Scientist: The target is a bacterial YbjN domain-containing protein: MITDFLHKCGDTDKEFVSENEWWVVSGSVKVQIFLTNMEENAELVVAANLFPYPEQNAEVNAYVLKLNGTLKLKGVSFGIRNQHLILSYIRPVQGLDPGELEWIIASIAVIADEYDDFLIEKFKL

The starting nanobody, numbered sequentially along its chain, is: QVQLQESGGGLVQAGGSLRLSCAGSGRGSIIVTFAWFRQAPGKEREFVSSINLQFDVIVYRDSVKGRFTIARDNAANAVYLQMNSLKPEDTAVYYCAASVINVVKTYWGQGTQVTVSS

Co-folded model of the target and the binder:
Amino acid sequence: MITDFLHKCGDTDKEFVSENEWWVVSGSVKVQIFLTNMEENAELVVAANLFPYPEQNAEVNAYVLKLNGTLKLKGVSFGIRNQHLILSYIRPVQGLDPGELEWIIASIAVIADEYDDFLIEKFKL
Amino acid sequence: QVQLQESGGGLVQAGGSLRLSCAGSGRGSIIVTFAWFRQAPGKEREFVSSINLQFDVIVYRDSVKGRFTIARDNAANAVYLQMNSLKPEDTAVYYCAASVINVVKTYWGQGTQVTVSS
Repeated sequence: MITDFLHKCGDTDKEFVSENEWWVVSGSVKVQIFLTNMEENAELVVAANLFPYPEQNAEVNAYVLKLNGTLKLKGVSFGIRNQHLILSYIRPVQGLDPGELEWIIASIAVIADEYDDFLIEKFKL
Repeated sequence: QVQLQESGGGLVQAGGSLRLSCAGSGRGSIIVTFAWFRQAPGKEREFVSSINLQFDVIVYRDSVKGRFTIARDNAANAVYLQMNSLKPEDTAVYYCAASVINVVKTYWGQGTQVTVSS
């Protein structure tokens, strides 16, 4: 299912890690895609790691939390996982089509590219 | 580079149990997913189970669900596969696989043989 969708996404570099997890390259961004289970109620998770974030910064946290509350991120959200600042998009897998998946991957890549260096420079990270 | 080392394979009677381990090593590498695959003679490699360490998500192949359990050991940078109620059809070489943060490449172990006799 997702593998077929990725073939329809065109010339994106792909790596098939398991039946439930994939990696793709979009621009300079490495994007993770996975399913939370192998059942109909699965959620699709699309995520990218921005930079290491082992020591949290209150100003950065407030800034990205405010961004999450806007419409600028197209449903993509900032988060902190595994000592990294990340971007993610989570939705039910039911009703997903290749155009939606491609859009989500591109959105994460564009937002990652826009904010990666910006946040590092603005907050002297 | 990540290096993966499996252990725990062996011969067991049907209905028995085995515990496989996979330890990852490699300076500066953060493993984000461990997975188990298996390959029986003359068959294609098939997915068994995975654990995404970044989002704490565990997935099983239907045929092993309820019998196999994947678990992490953060202190040892390792993953276990507890295999209970083993059947002859579980006989295969079991491979550990891993993905590393920001690396578009799957790393594979050498495999460990599991043989279930009837």

All structures and effects on binding here come from computation, not measurement.

What do V57L in CDR2 and T106E in CDR3 do?

Colleague: Together they are predicted to impair binding. The binder's Val57 rests on target Phe34 and Thr36, and its Thr106 hydrogen-bonds to target Glu15. The mutant has no reliable bound model. A glutamate might repel Glu15, or leucine might crowd its site, but either is an inference.

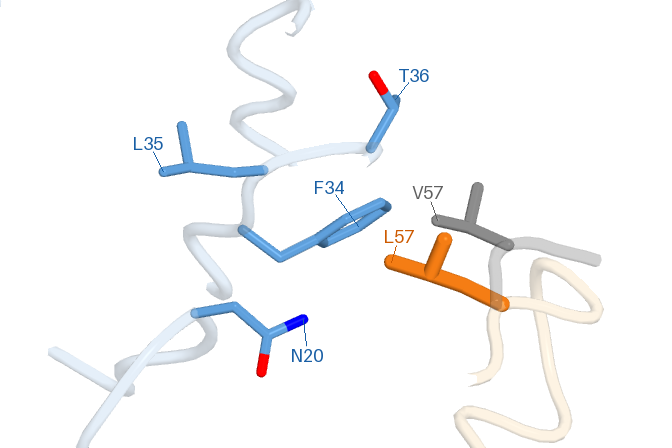
V57L beside target Phe34 and Thr36, with the old side chain gray, the new one orange and target residues blue. Only one of the repeated predictions is pictured each time, with dashes for its possible hydrogen bonds; only those that persist from model to model count as bonds in the text.

Scientist: What about V104G in CDR3?

Colleague: It is predicted to be tolerated, without a gain, so valine stays. Val104 lies against target Glu15, Trp23, Val25 and Lys30, whereas glycine only grazes Glu15 and Trp23. New packing elsewhere, including binder Thr33 on target Val17, may offset the loss.

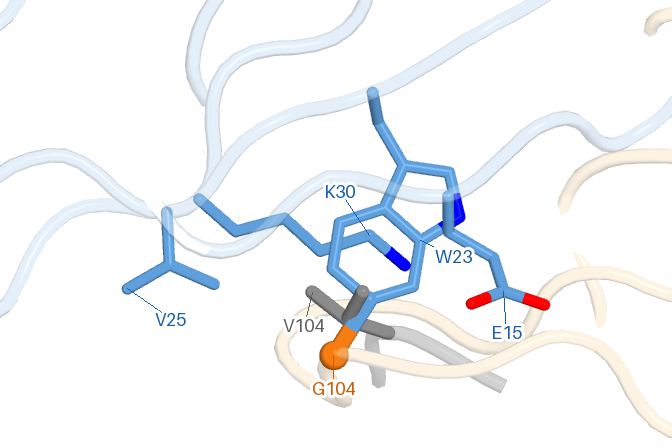
V104G near target Glu15, Trp23, Val25 and Lys30.

Scientist: And N102S with K105V, in the same loop?

Colleague: Predicted affinity hardly moves, and neither is kept. Binder Asn102 only brushes target Lys30 and Asn49, and serine brushes Lys30. Position 105 skims target Glu15 with either side chain, so there seems to be little to lose.

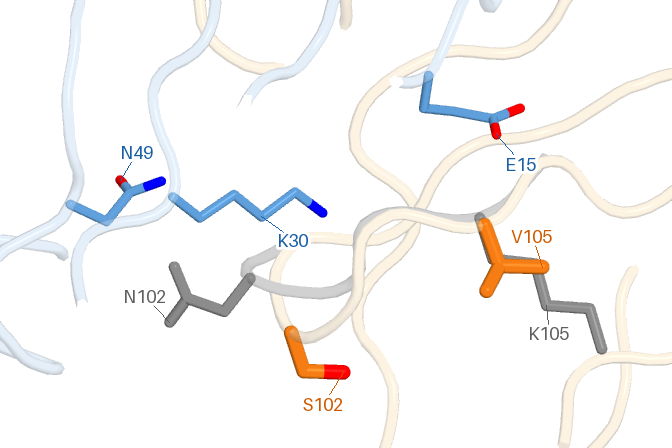
N102S and K105V with target Glu15, Lys30 and Asn49.

Scientist: How does I30V in CDR1 fare with V59E in CDR2?

Colleague: The modelled interaction gets stronger, making this the best design so far. The contacts don't clearly explain why. Binder position 30 stays at the fringe near target Asn82, and Glu59 sits more loosely on target Asn20 and Met38 than valine does. Elsewhere, binder Gln54 and Ser99 gain hydrogen bonds to target Gln32 and Glu21 respectively, while binder Phe55 loses some packing. Both mutations carry forward, their separate effects unknown.

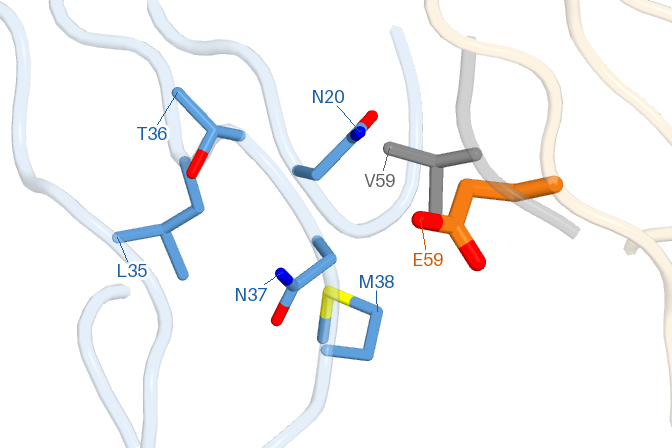
V59E beside target Asn20, Thr36, Asn37 and Met38.

Scientist: On that design, what comes of F55Y and S99F?

Colleague: Predicted affinity falls sharply, and no trustworthy complex emerges. The binder's Phe55 in CDR2 sits against target Phe34, Val45 and Arg81, where a tyrosine hydroxyl might be hard to bury. Its Ser99 in CDR3 touches target Val17 and bonds to Glu21, in a space perhaps too tight for a ring. Either mutation could be responsible.

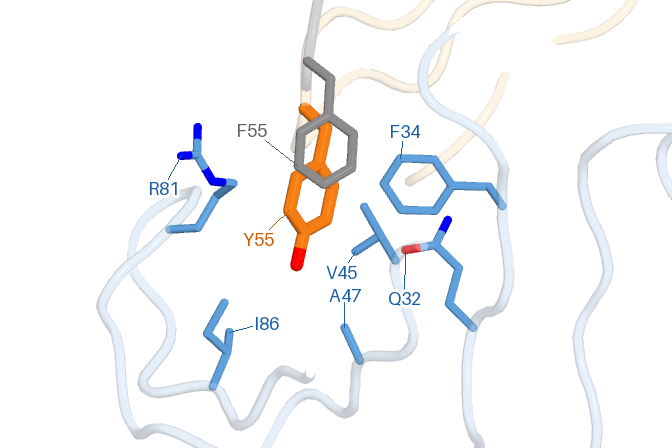
F55Y among target Phe34, Val45, Ala47, Arg81 and Ile86.

Scientist: What happens with A98L and N102R in CDR3?

Colleague: They are predicted to be severely damaging. Binder Ala98 has only glancing contact with target Val17, while Asn102 in the best design so far hydrogen-bonds to the backbone of target Asn49. Both replacements are bulkier, and arginine could bring positive charge near target Lys30, but without a dependable pose the cause stays open.

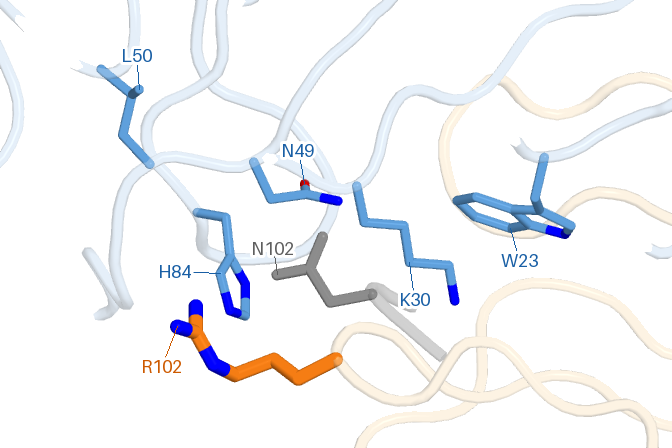
N102R near target Lys30, Asn49, Leu50 and His84.

Scientist: And T33K alone, in CDR1?

Colleague: The modelled interaction gets much weaker. Binder Thr33 nestles against target Val17 and hydrogen-bonds to Glu21. Lysine might look like a good partner for that glutamate, yet the mutant cannot be placed with confidence. The site probably suits a short side chain offering both a methyl and a hydroxyl.

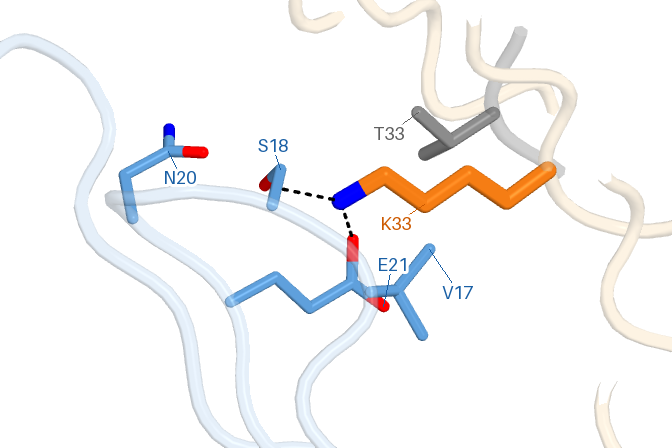
T33K beside target Val17, Ser18, Asn20 and Glu21.

Scientist: What do V30Q and E59F give?

Colleague: Predicted affinity falls, although both residues gain contacts. Where binder Val30 just reaches target Asn82, glutamine hydrogen-bonds to its backbone and side chain. Binder Phe59 replaces a lightly touching glutamate and spreads over target Asn20 and Leu35 through Met38. The contacts don't account for the loss, though stripping water from polar groups may cost more than the new interactions return.

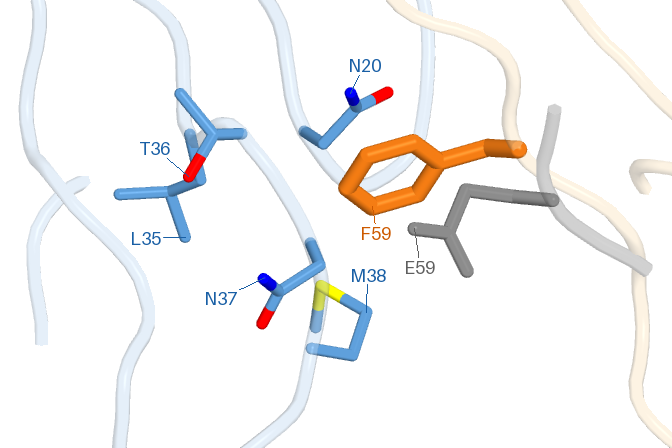
E59F with target Asn20 and Leu35 through Met38.

Scientist: How about I101L in CDR3?

Colleague: Predicted binding is essentially unchanged, so isoleucine stays. Both side chains lean on target Asn49 and His84, suggesting that this spot accepts either branching pattern in a hydrophobic residue of that size.

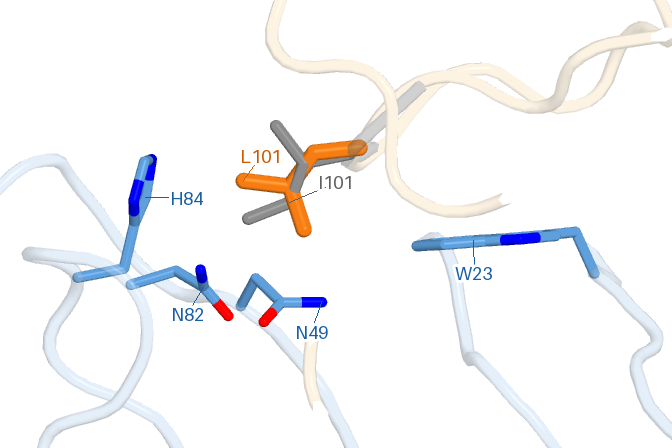
I101L beside target Asn49 and His84.

Scientist: And I101M combined with N102L?

Colleague: That pair is predicted to impair binding greatly, leaving no credible bound structure. Flexible methionine may fit target Asn49 and His84 less well than binder Ile101, and leucine's side chain cannot reproduce the hydrogen bond from binder Asn102 to the Asn49 backbone. Their effects can't be separated here.

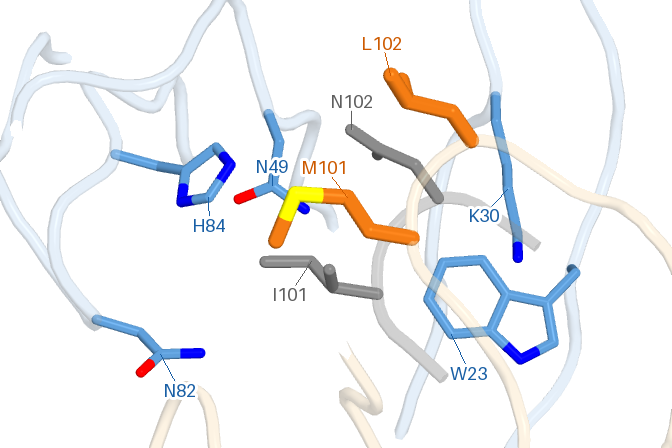
I101M and N102L near target Lys30, Asn49 and His84.

Scientist: What do S99A and V103E do in CDR3?

Colleague: The modelled interaction gets weaker. Alanine keeps binder Ser99's contact with target Val17 but loses its hydrogen bond to Glu21. Binder position 103 only grazes target Trp23, as valine or glutamate. Elsewhere, binder Asn52 gains a bond to target Glu21, and binder Thr106 loses its packing against target Val17. The missing hydroxyl or the added negative charge might be the cause.

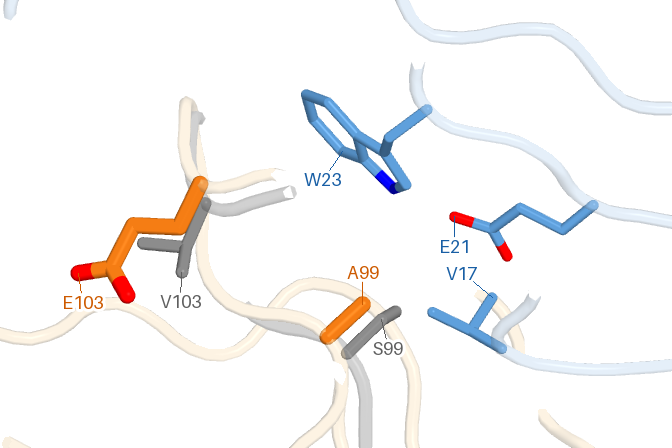
S99A and V103E with target Val17, Glu21 and Trp23.

Scientist: What is the result of V57M with V104I?

Colleague: A large drop in predicted affinity. Binder Val57 contacts target Phe34 and Thr36, and binder Val104 contacts target Trp23 and Lys30. Both mutations add bulk, so crowding is plausible, though the mutant's placement is too uncertain to show it. The earlier mutant containing V57L fits that reading, but it also has another mutation.

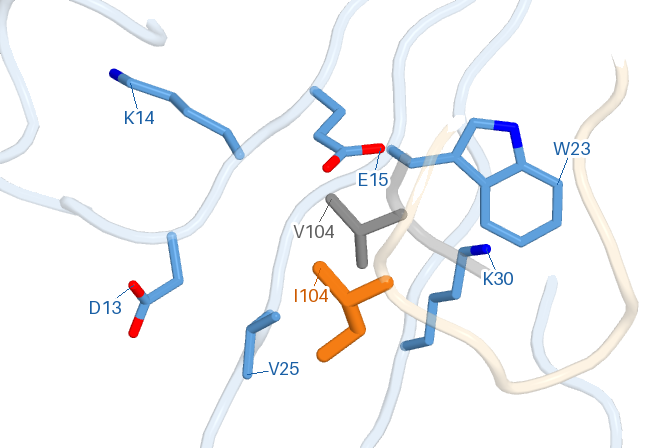
V104I near target Glu15, Trp23, Val25 and Lys30.

Scientist: And Q54L in CDR2 with N102T?

Colleague: They are predicted to be highly damaging. Binder Gln54 hydrogen-bonds to target Gln32 and lies along Arg81 and Asn82, a polar setting that may suit leucine poorly. Threonine might also miss the bond that binder Asn102 makes to the target Asn49 backbone. With no convincing model of the complex, both remain guesses.

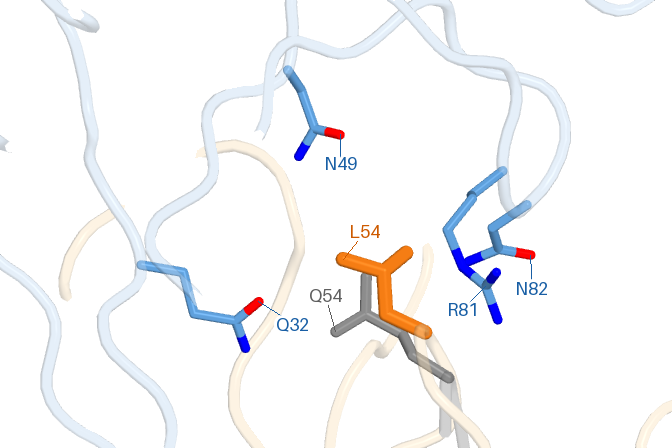
Q54L among target Gln32, Asn49, Arg81 and Asn82.

Scientist: What about A97R and N102F in CDR3?

Colleague: Predicted affinity rises sharply, and both join the best design so far. Binder Ala97 has no lasting contact with the target, but arginine forms a salt bridge with target Glu15, rests on Phe16 and hydrogen-bonds to the backbone of Phe16 and Val17. Binder Phe102 trades asparagine's hydrogen bond for packing against target Asn49, Leu50 and His84. A long, positive side chain seems to suit the acidic strand, and a flat ring the second patch, though this mutant can't divide the credit.

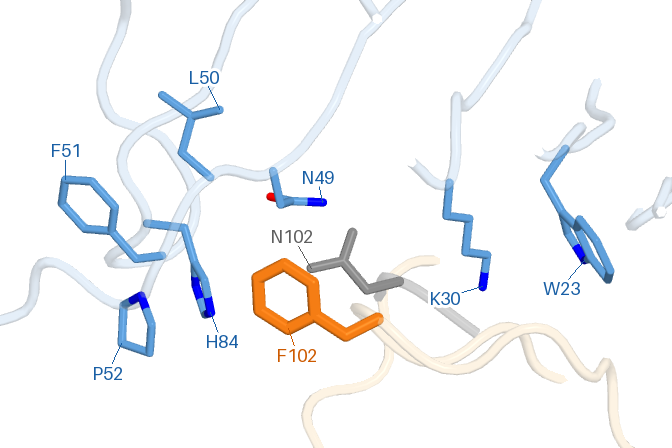
N102F beside target Asn49, Leu50 and His84.

Scientist: From there, what does F102L do?

Colleague: It is predicted to impair binding greatly, so phenylalanine stays. Leucine holds on to target Asn49 but loses the packing against Leu50 and His84. Binder Phe37 and Arg97 also stop resting on target Phe16. This single mutation shows that Phe102 matters in the model, probably because its ring spans a surface that leucine can't cover.

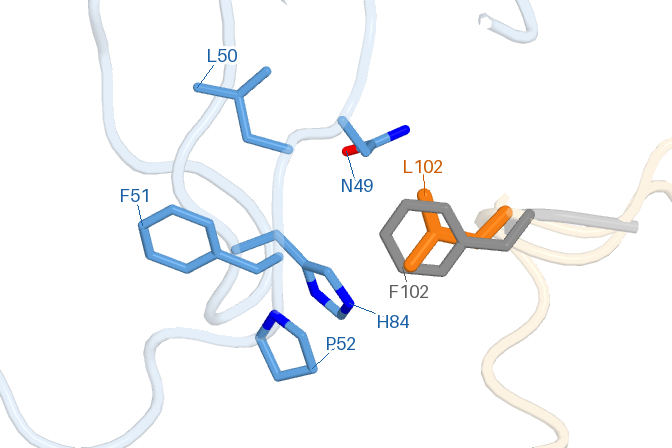
F102L near target Asn49, Leu50 and His84.

Scientist: How does F55W in CDR2 fare?

Colleague: It is predicted to improve binding, and carries forward. Tryptophan keeps phenylalanine's contacts with target Phe34, Val45, Ala47, Arg81 and Ile86, and extends to Ser88. Binder Gln54 gains a hydrogen bond to the target Arg81 backbone, while binder Asn52 loses packing against target Phe34. The larger ring probably fills this mostly hydrophobic site more completely.

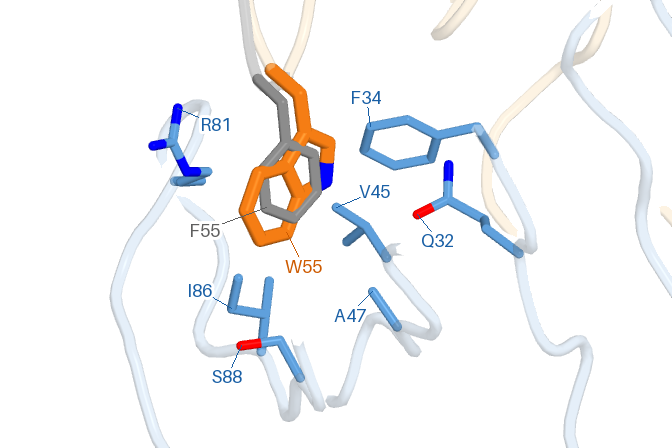
F55W among target Phe34, Val45, Ala47, Arg81, Ile86 and Ser88.

Scientist: And D56H, next to it?

Colleague: Predicted affinity stays about level, and aspartate remains. Either residue only skims target Arg81, so the negative charge appears to contribute little there.

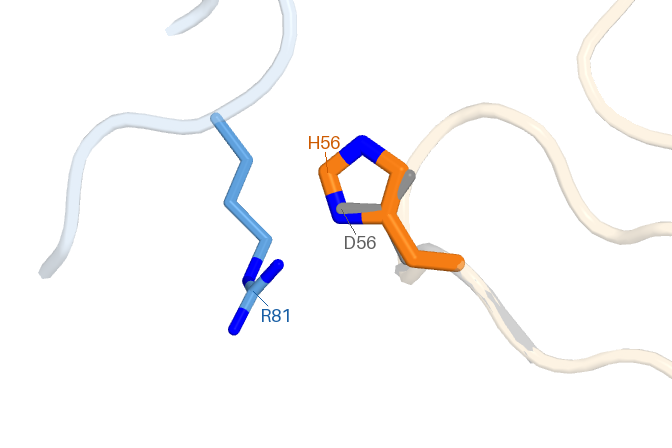
D56H beside target Arg81.

Scientist: Which design is best overall?

Colleague: The one carrying I30V, F55W, V59E, A97R and N102F. It is predicted to bind far better than the start, with a confidently modelled interface. Its sequence is: QVQLQESGGGLVQAGGSLRLSCAGSGRGSVIVTFAWFRQAPGKEREFVSSINLQWDVIEYRDSVKGRFTIARDNAANAVYLQMNSLKPEDTAVYYCRASVIFVVKTYWGQGTQVTVSS

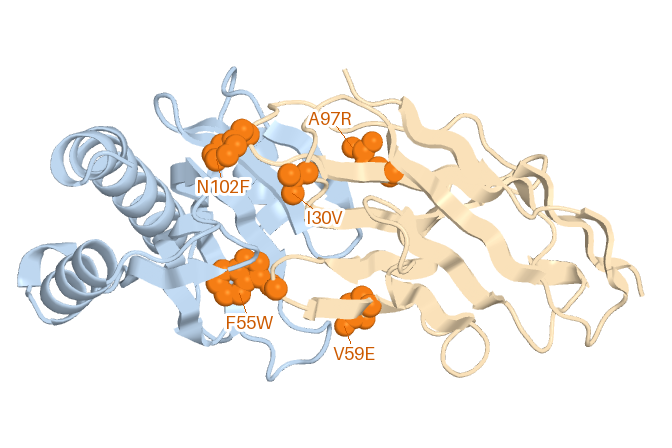
The final complex, with the target pale blue, the binder pale orange and the side chains that differ from the start as orange spheres.

Scientist: What does this target want from a binder?

Colleague: The predictions favor aromatic residues at two binder positions: tryptophan at 55, against the hydrophobic patch around target Phe34 and Ile86, and phenylalanine at 102, across target Asn49, Leu50 and His84. Single mutations support both. The favored design also has Arg97 pairing with target Glu15 and the nearby backbone, and Glu59 beside target Met38, though neither effect is isolated.

Around these, the models favor keeping a short hydrogen-bonding residue at binder position 33 for target Glu21, polar residues at 54 and 99, valine at 57, and isoleucine or leucine at 101. They argue against lysine at 33 and leucine at 102. Less certainly, since the evidence comes from paired mutations, they discourage tyrosine at 55, extra bulk at 57, 99 or 104, and a negative charge at 106 facing target Glu15. Added contacts at the fringe, as at 30 and 59, need not raise predicted affinity.